Recognition of a DUF4843 domain protein by a helical minibinder

A tyrosine in a largely nonpolar loop marked one end of the binding site on the target, a DUF4843 domain-containing protein from Cryomorphaceae. From there the site ran across acidic strands to a patch of methionine, tryptophan and proline.

The target sequence, possibly a single domain of the protein, was: MRKLLYIFFASLVLVSCNDDESDEPTLNLGYDYFPIEIGTFVEYRADSIWHDQPSPNIEGIHDTTSYYIREVIESEILDAQDEPSLRIVRFKRNTMSEDWNLVDVWFAKRTAQNAEKVEENVRYIKLAFPVRESAMWNLNALNAKEEWPTLYDSLFVEREMEDFIFPRTIRVLQRDNKNLIEDELAFEIYAEGVGLIKRYERDLTTQLNYINEPTAENIRLGHEFKWEIIDYGVE

The starting binder, two helices in 70 residues, was: QKTRKEKEERFREVIIELIENFLENRDDDTSPERIIRFAEFLIELIEDFLENQEKDLERRRRLRRRRRRR

Computed backbone of the complex, before any changes:
Amino acid sequence: MRKLLYIFFASLVLVSCNDDESDEPTLNLGYDYFPIEIGTFVEYRADSIWHDQPSPNIEGIHDTTSYYIREVIESEILDAQDEPSLRIVRFKRNTMSEDWNLVDVWFAKRTAQNAEKVEENVRYIKLAFPVRESAMWNLNALNAKEEWPTLYDSLFVEREMEDFIFPRTIRVLQRDNKNLIEDELAFEIYAEGVGLIKRYERDLTTQLNYINEPTAENIRLGHEFKWEIIDYGVE
Amino acid sequence: QKTRKEKEERFREVIIELIENFLENRDDDTSPERIIRFAEFLIELIEDFLENQEKDLERRRRLRRRRRRR
């Protein structure tokens, strides 16, 4: 009798533990960092800087271009594998007073395992699910570019950008390679319920000048690029 | 994004440009100390480049181990 009660009690404990505090909490899966609702939009201010300085002793070109981007999840389509995909229309304008001009169509797909985005015909894995500190993936696993380890280097941080406060954000480090002649950095910041709020890239070659002492810090060639959110919503 | 081959090619170009610039800006009595310091700087660049290539390879090895999860 006492042995049967103990076995029955142990069974109840196991069932109870599995029901409410199960091993599968959904709070940290991270799907809401990549919204898929049709009509979702985000607008950005973009800044692009091109560097071309052939010699440290000659004044070079450091051209800055600024513009605005609007991305809208326009519709759901089937991809080449007959799986749901999102059609993203991209608009550009050079000033806030101009009309939006359609400039691109990109695509996106969210699966249980990842968030993918096709940008200029290149499929990147932007997020890996679940979102957690230990996650590491190849940004380029679905394209022909070199293997590039990608990870989360800042999780669940409040950020203020423009006039918005985003209570929960994540930073995706896509490239970080710096030595005496190269400076490569690429990251994206996503906000829960919003999507991408910041993108930064630089791919620079440092020019060293050695006349009397080495001078590091001269930019020889490269590109710097930043998108920062200015508005978002649902149409 | 630059490939490993593109990075190696850029590195060679940087080394060549540094050597050419040093030779063009040499005075008729460039001190032996200046030559030695330039050579030491080139060695430092080469060592830095090789170390960075090894770090990149190690990151890729870590990625492959994580994909095979124990």

All structures and binding effects described here came from calculation, with no laboratory measurement. Each design was made from the parent sequence, meaning the best binder up to that point. Substitutions were always in the binder, and all residues numbered above 70 belong to the target.

The first design carried L63->M in the second helix, where leucine lay against target M136, W137, N138, E147 and P149. Predicted affinity following the substitution turned out higher, and it was kept. Methionine touched the same residues, so its longer, more flexible side chain may simply have fitted them better.

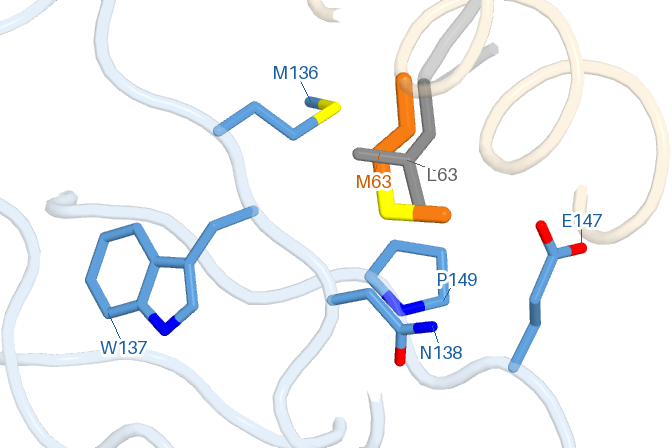
L63->M beside target M136, W137, N138, E147 and P149, with the old side chain gray, the new one orange and target residues blue. The close-ups each come from a single predicted structure, whose polar contacts are dashed; a bond that most other predictions lack is treated as absent in the text.

The next design combined F11->L and F41->L. Binder F11, in the first helix, had rested on target I181, and F41, in the second, on Y210 and P214. As a result of the pair, much of the computed affinity was lost. The binder could no longer be placed reliably. Leucine perhaps covered these nonpolar surfaces less well than a ring, although neither substitution was tested alone.

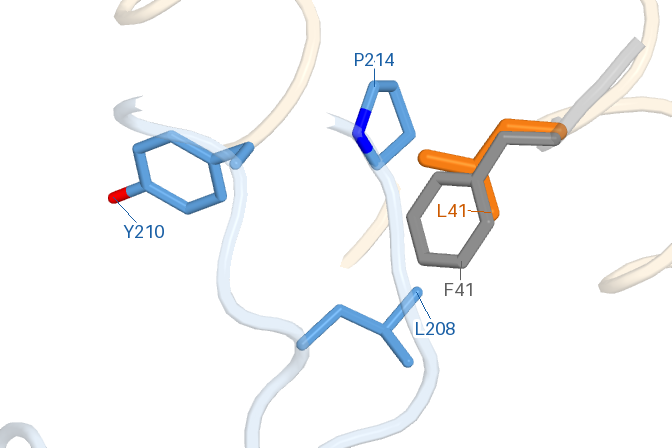
F41->L beside target L208, Y210 and P214.

K2->R, F41->Y and R67->E came together. Binder K2, in the N-terminal loop, had formed a salt bridge with target D203, F41 had met Y210 and P214, and R67, late in the second helix, had no steady partner. With these substitutions the modelled hold on the target tightened, and all three entered the parent sequence. R2 paired with both E182 and D203, Y41 retained the ring contacts, and E67 lay against W137 while hydrogen bonding to the N138 backbone. Either new attachment could have contributed.

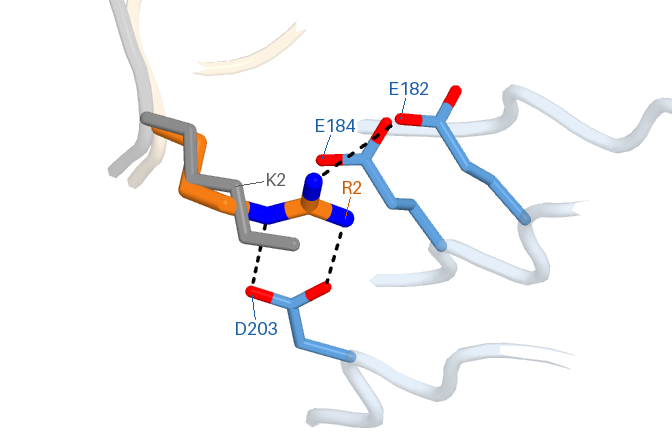
K2->R beside target E182, E184 and D203.

N52->Q and R60->W altered the second helix, where N52 had touched target N179, and R60 had lain along E146 and P149, forming a salt bridge with the glutamate. Set against the parent sequence, the variant came out far behind in predicted affinity. No dependable binding arrangement emerged; crowding at position 52 and loss of the charge pair were both plausible causes.

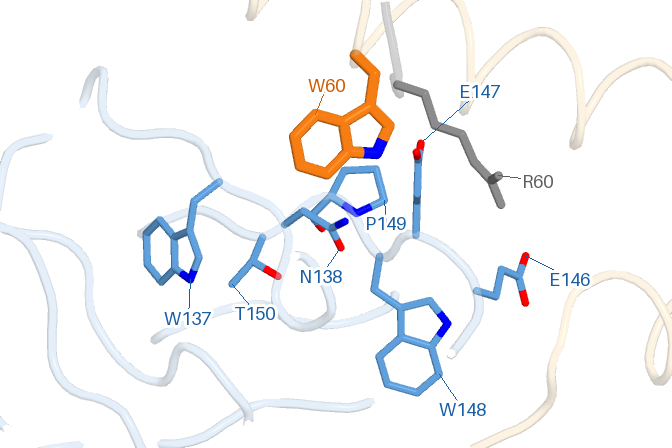
R60->W with nearby target residues including E146, E147, W148 and P149.

Q1->L replaced the binder's first residue, which had leaned on target W148. Computed affinity turned out essentially unchanged, and glutamine stayed. Leucine reached R175, A186 and D203 as well as W148, but extra contact at a presumably mobile chain end may have been worth little.

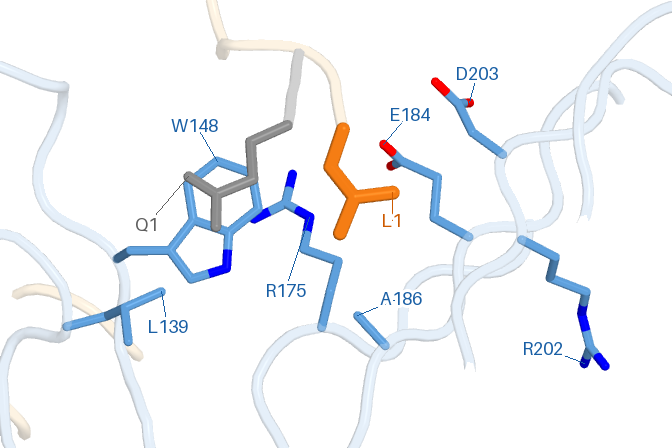
Q1->L with nearby target residues including W148, R175, A186 and D203.

Another design joined R37->E, N52->S and R60->Y in the second helix. R37 had only grazed target Y210, while N52 had met N179 and R60 had met E146 and P149. A large share of the predicted affinity was lost as a result. E37 still grazed Y210, S52 hydrogen bonded to N179, and Y60 lay on E147 and P149, bonding to the E147 backbone. The missing salt bridge to E146 may have outweighed these additions, though the three effects could not be separated.

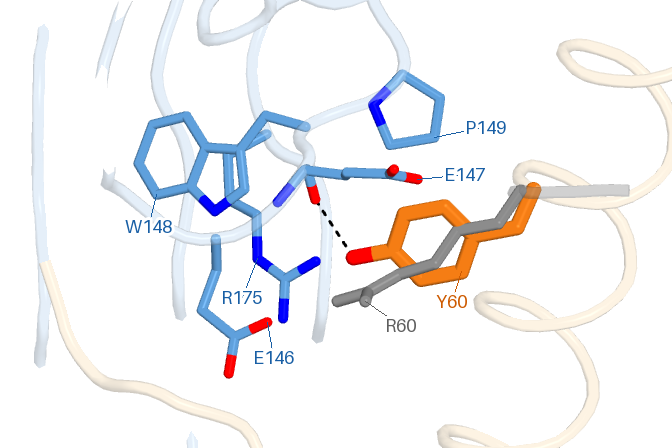
R60->Y beside target E146, E147, W148, P149 and R175.

R34->A shortened a second-helix arginine that had merely brushed target Y210. With alanine, the modelled hold loosened greatly. A34 made no lasting contact, and binder F38 lost its backbone hydrogen bond to Y210. The arginine's own slight contact did not explain so large an effect.

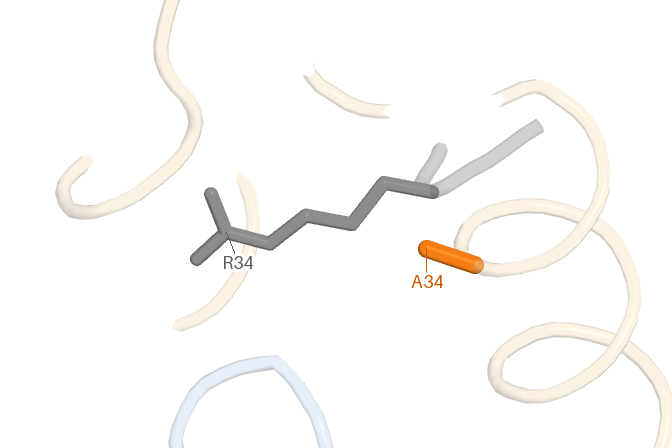
R34->A, with no target residue near enough to be drawn.

N52->L put a nonpolar side chain where asparagine had touched target N179. In expected affinity, this variant fell far behind the parent sequence, and its position on the target was uncertain. A branched hydrocarbon probably suited the polar surroundings of N177 and N179 poorly.

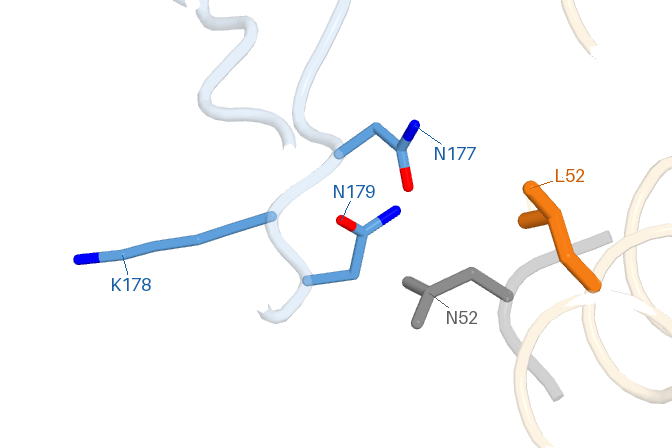
N52->L laid onto the parent's pose, beside target N177, K178 and N179.

D48->F, one helical turn earlier, replaced an aspartate that had contacted target N179 and L180 and hydrogen bonded to the L180 backbone. Predicted affinity turned out much lower, with no credible complex. Phenylalanine could not supply that hydrogen bond and may also have been too bulky so near the target's main chain.

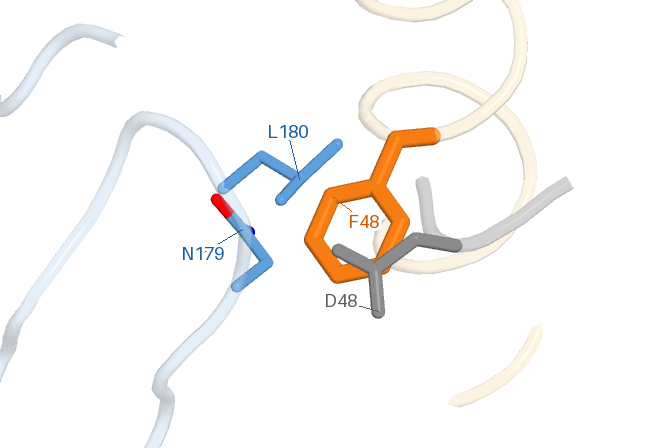
D48->F beside target N179 and L180.

N25->H, R34->I and L45->V were tried together. Binder N25 had touched target I211, R34 had skimmed Y210, and L45 had rested on L180. The substitutions cost a great deal of computed affinity. The binder shifted, bringing H25 onto target P54, S55 and I58, I34 onto Y210 and I211, and V45 onto L180 and I181. Binder R2 lost both salt bridges, which suggested that the new packing came at the expense of the N-terminal attachment.

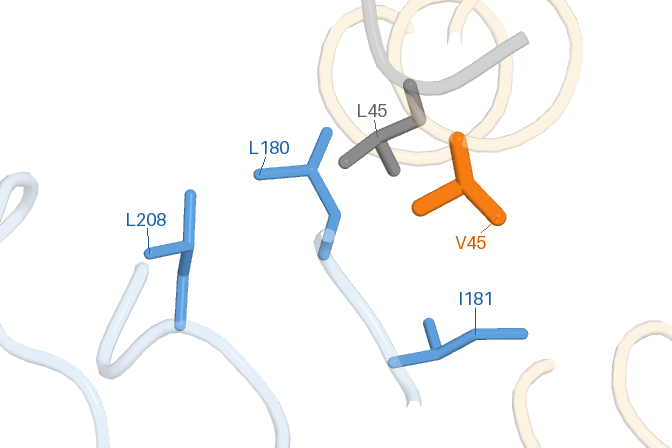
L45->V beside target L180, I181 and L208.

K7->E was paired with L45->F. Binder K7, in the first helix, had formed salt bridges with target E182 and E184 while lying near R175, and L45 had contacted L180. With this pair the predicted hold loosened sharply, leaving no well-defined placement. Repulsion between glutamates was a likely cause, though an oversized ring at position 45 could also have contributed.

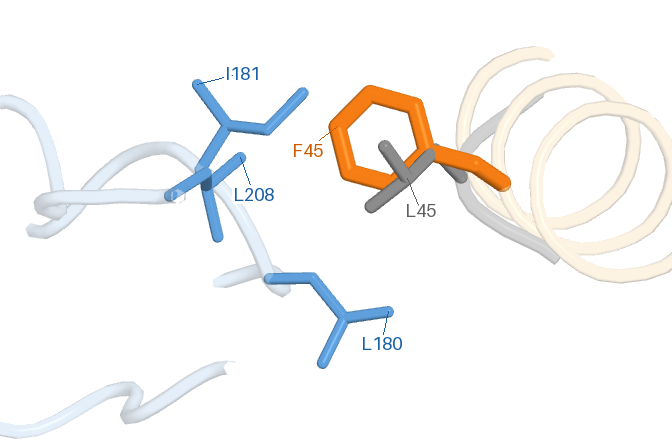
L45->F laid onto the parent's pose, beside target L180, I181 and L208.

F11->M exchanged the ring resting on target I181 for a flexible chain. The variant's computed affinity came out far behind that of the parent sequence, and no reliable complex was found. Since methionine is also nonpolar, the size or flat shape of phenylalanine appeared to matter.

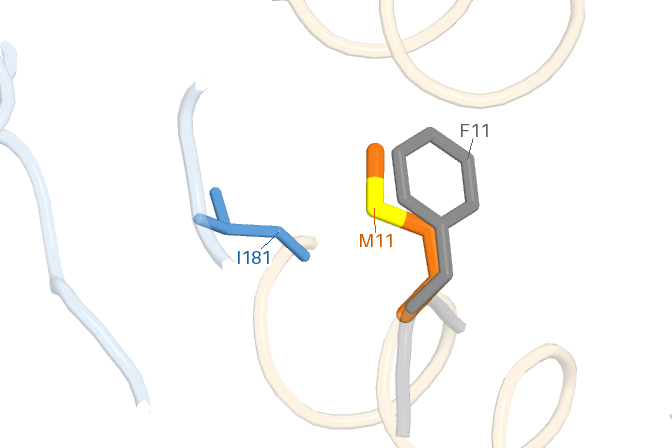
F11->M beside target I181.

R60->S and M63->L removed the arginine paired with target E146 and restored leucine where methionine had covered the patch around M136 and P149. Modelled affinity turned out much lower. S60 hydrogen bonded to E147, and L63 kept methionine's partners. Leucine had already fared less well there, and serine probably added to the cost by giving up arginine's reach and charge.

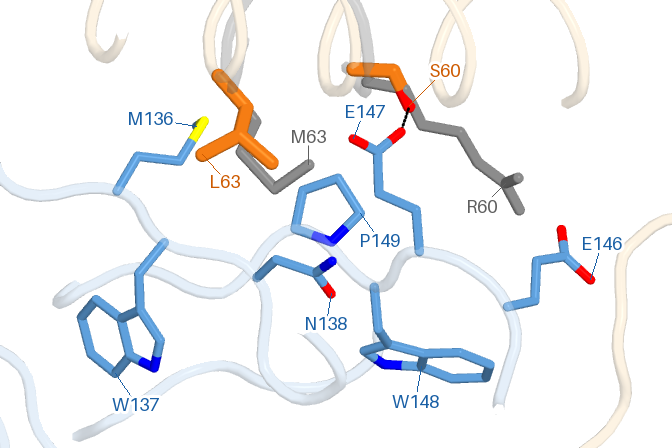
M63->L and R60->S with nearby target residues including M136, E146, E147 and P149.

E13->F and R59->L changed one residue in each helix. E13 had no regular target contact, whereas R59 had sat near the similarly charged target R175. As a result, predicted affinity was gained, and both substitutions were carried forward. F13 likewise found no steady partner, but L59 settled on M136 and P149. Trading repulsion for nonpolar packing was the likelier explanation, although it was not isolated.

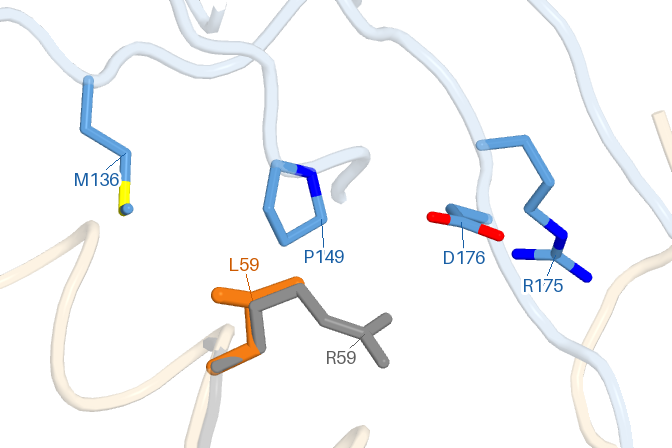
R59->L beside target M136, P149, R175 and D176.

N52->S was then made alone, in a parent sequence whose asparagine touched and hydrogen bonded to target N179. With serine, the modelled hold tightened, and the substitution was retained. S52 bonded to both N177 and N179. A small hydroxyl group seemed to fit where the larger leucine and glutamine may not have, and the earlier setback involving serine probably arose from its companion substitutions or the different parent.

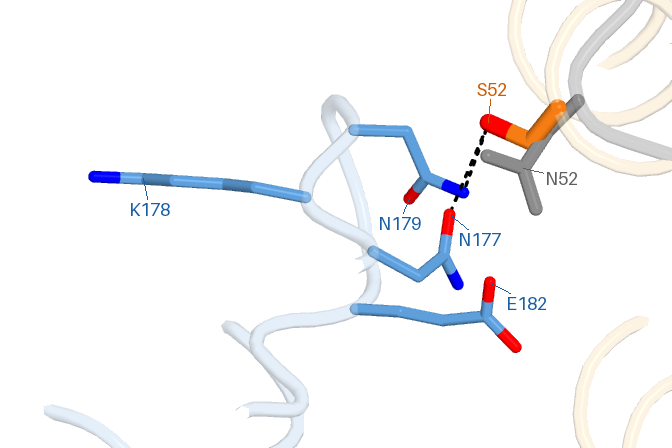
N52->S beside target N177, K178, N179 and E182.

K7->S, D48->S and R60->W removed three charges. K7 had paired with target E182 and E184, D48 had engaged N179 and L180, and R60 had paired with E146. The variant came out behind the parent sequence in predicted affinity. S7 scarcely reached the glutamates, S48 kept the L180 backbone bond but left N179, and W60 lay on E147 and P149, hydrogen bonding to E147. The lost salt bridges offered a reasonable explanation.

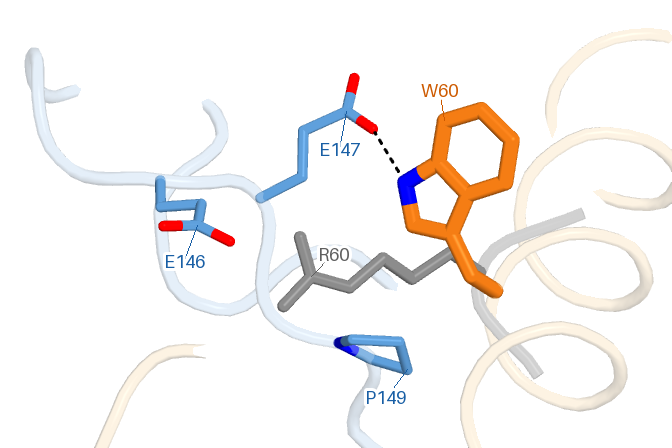
R60->W beside target E146, E147 and P149.

D48->S and R60->W were also tried with K7 intact, again replacing the partners of target N179 and L180 and of E146 and P149. Computed affinity turned out lower than the parent's. S48 still bonded to the L180 backbone, W60 engaged only E147, and binder E67 lost its contacts with W137 and N138. The pair was thus unfavorable even with the lysine present, perhaps because the E146 salt bridge was again absent.

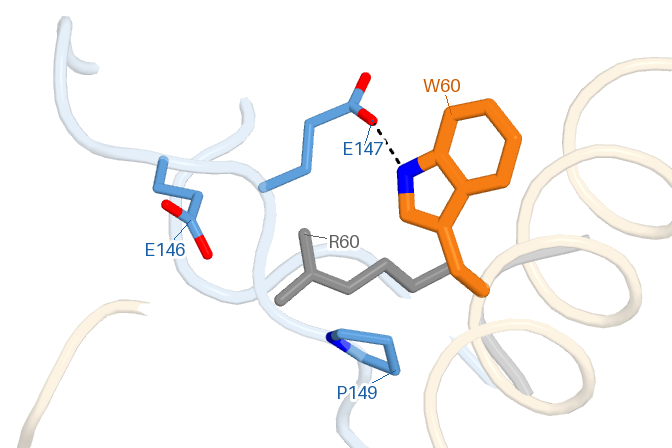
R60->W with target E146, E147 and P149 in view.

The best design overall carried K2->R, E13->F, F41->Y, N52->S, R59->L, L63->M and R67->E, and was predicted to bind far better than the starting binder, with a confidently modelled interface. Its sequence was: QRTRKEKEERFRFVIIELIENFLENRDDDTSPERIIRFAEYLIELIEDFLESQEKDLELRRRMRRRERRR

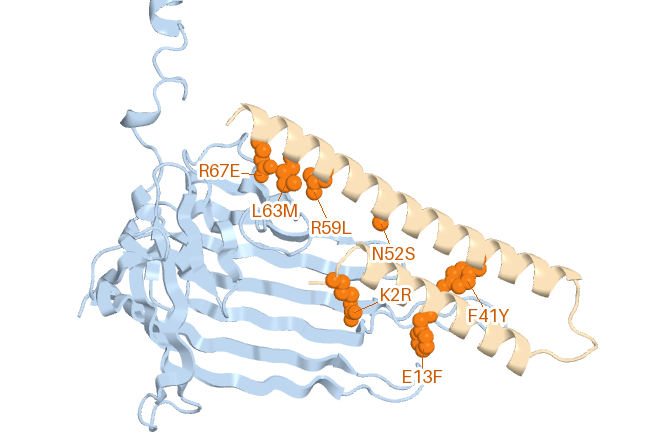
The whole final complex, with the target pale blue, the binder pale orange and side chains that differ from the start as orange spheres.

The predictions favored a binder that met two nonpolar regions and complemented the charges between them. In one region, this meant phenylalanine at binder position 11 against target I181, leucine at 45 against L180, and aromatic rings at 22, 38 and 41 around Y210. In the other, it meant methionine at 63 and probably leucine at 59 against M136 and P149. Positive side chains at binder positions 2, 7 and 10 faced the acidic E182, E184 and D203, and arginine at 60 paired with E146. The target segment from N177 to L180 was best served by small polar groups, aspartate at 48 and serine at 52.

The predictions disfavored methionine at binder position 11, phenylalanine at 48, leucine at 52 and alanine at 34, where the retained arginine hydrogen bonded to target I211 and N212 in the final model. Every design that replaced binder K7, L45 or R60 also lost predicted affinity, though always alongside other substitutions. Additional contacts alone did not ensure a predicted gain, particularly when a salt bridge was given up with them.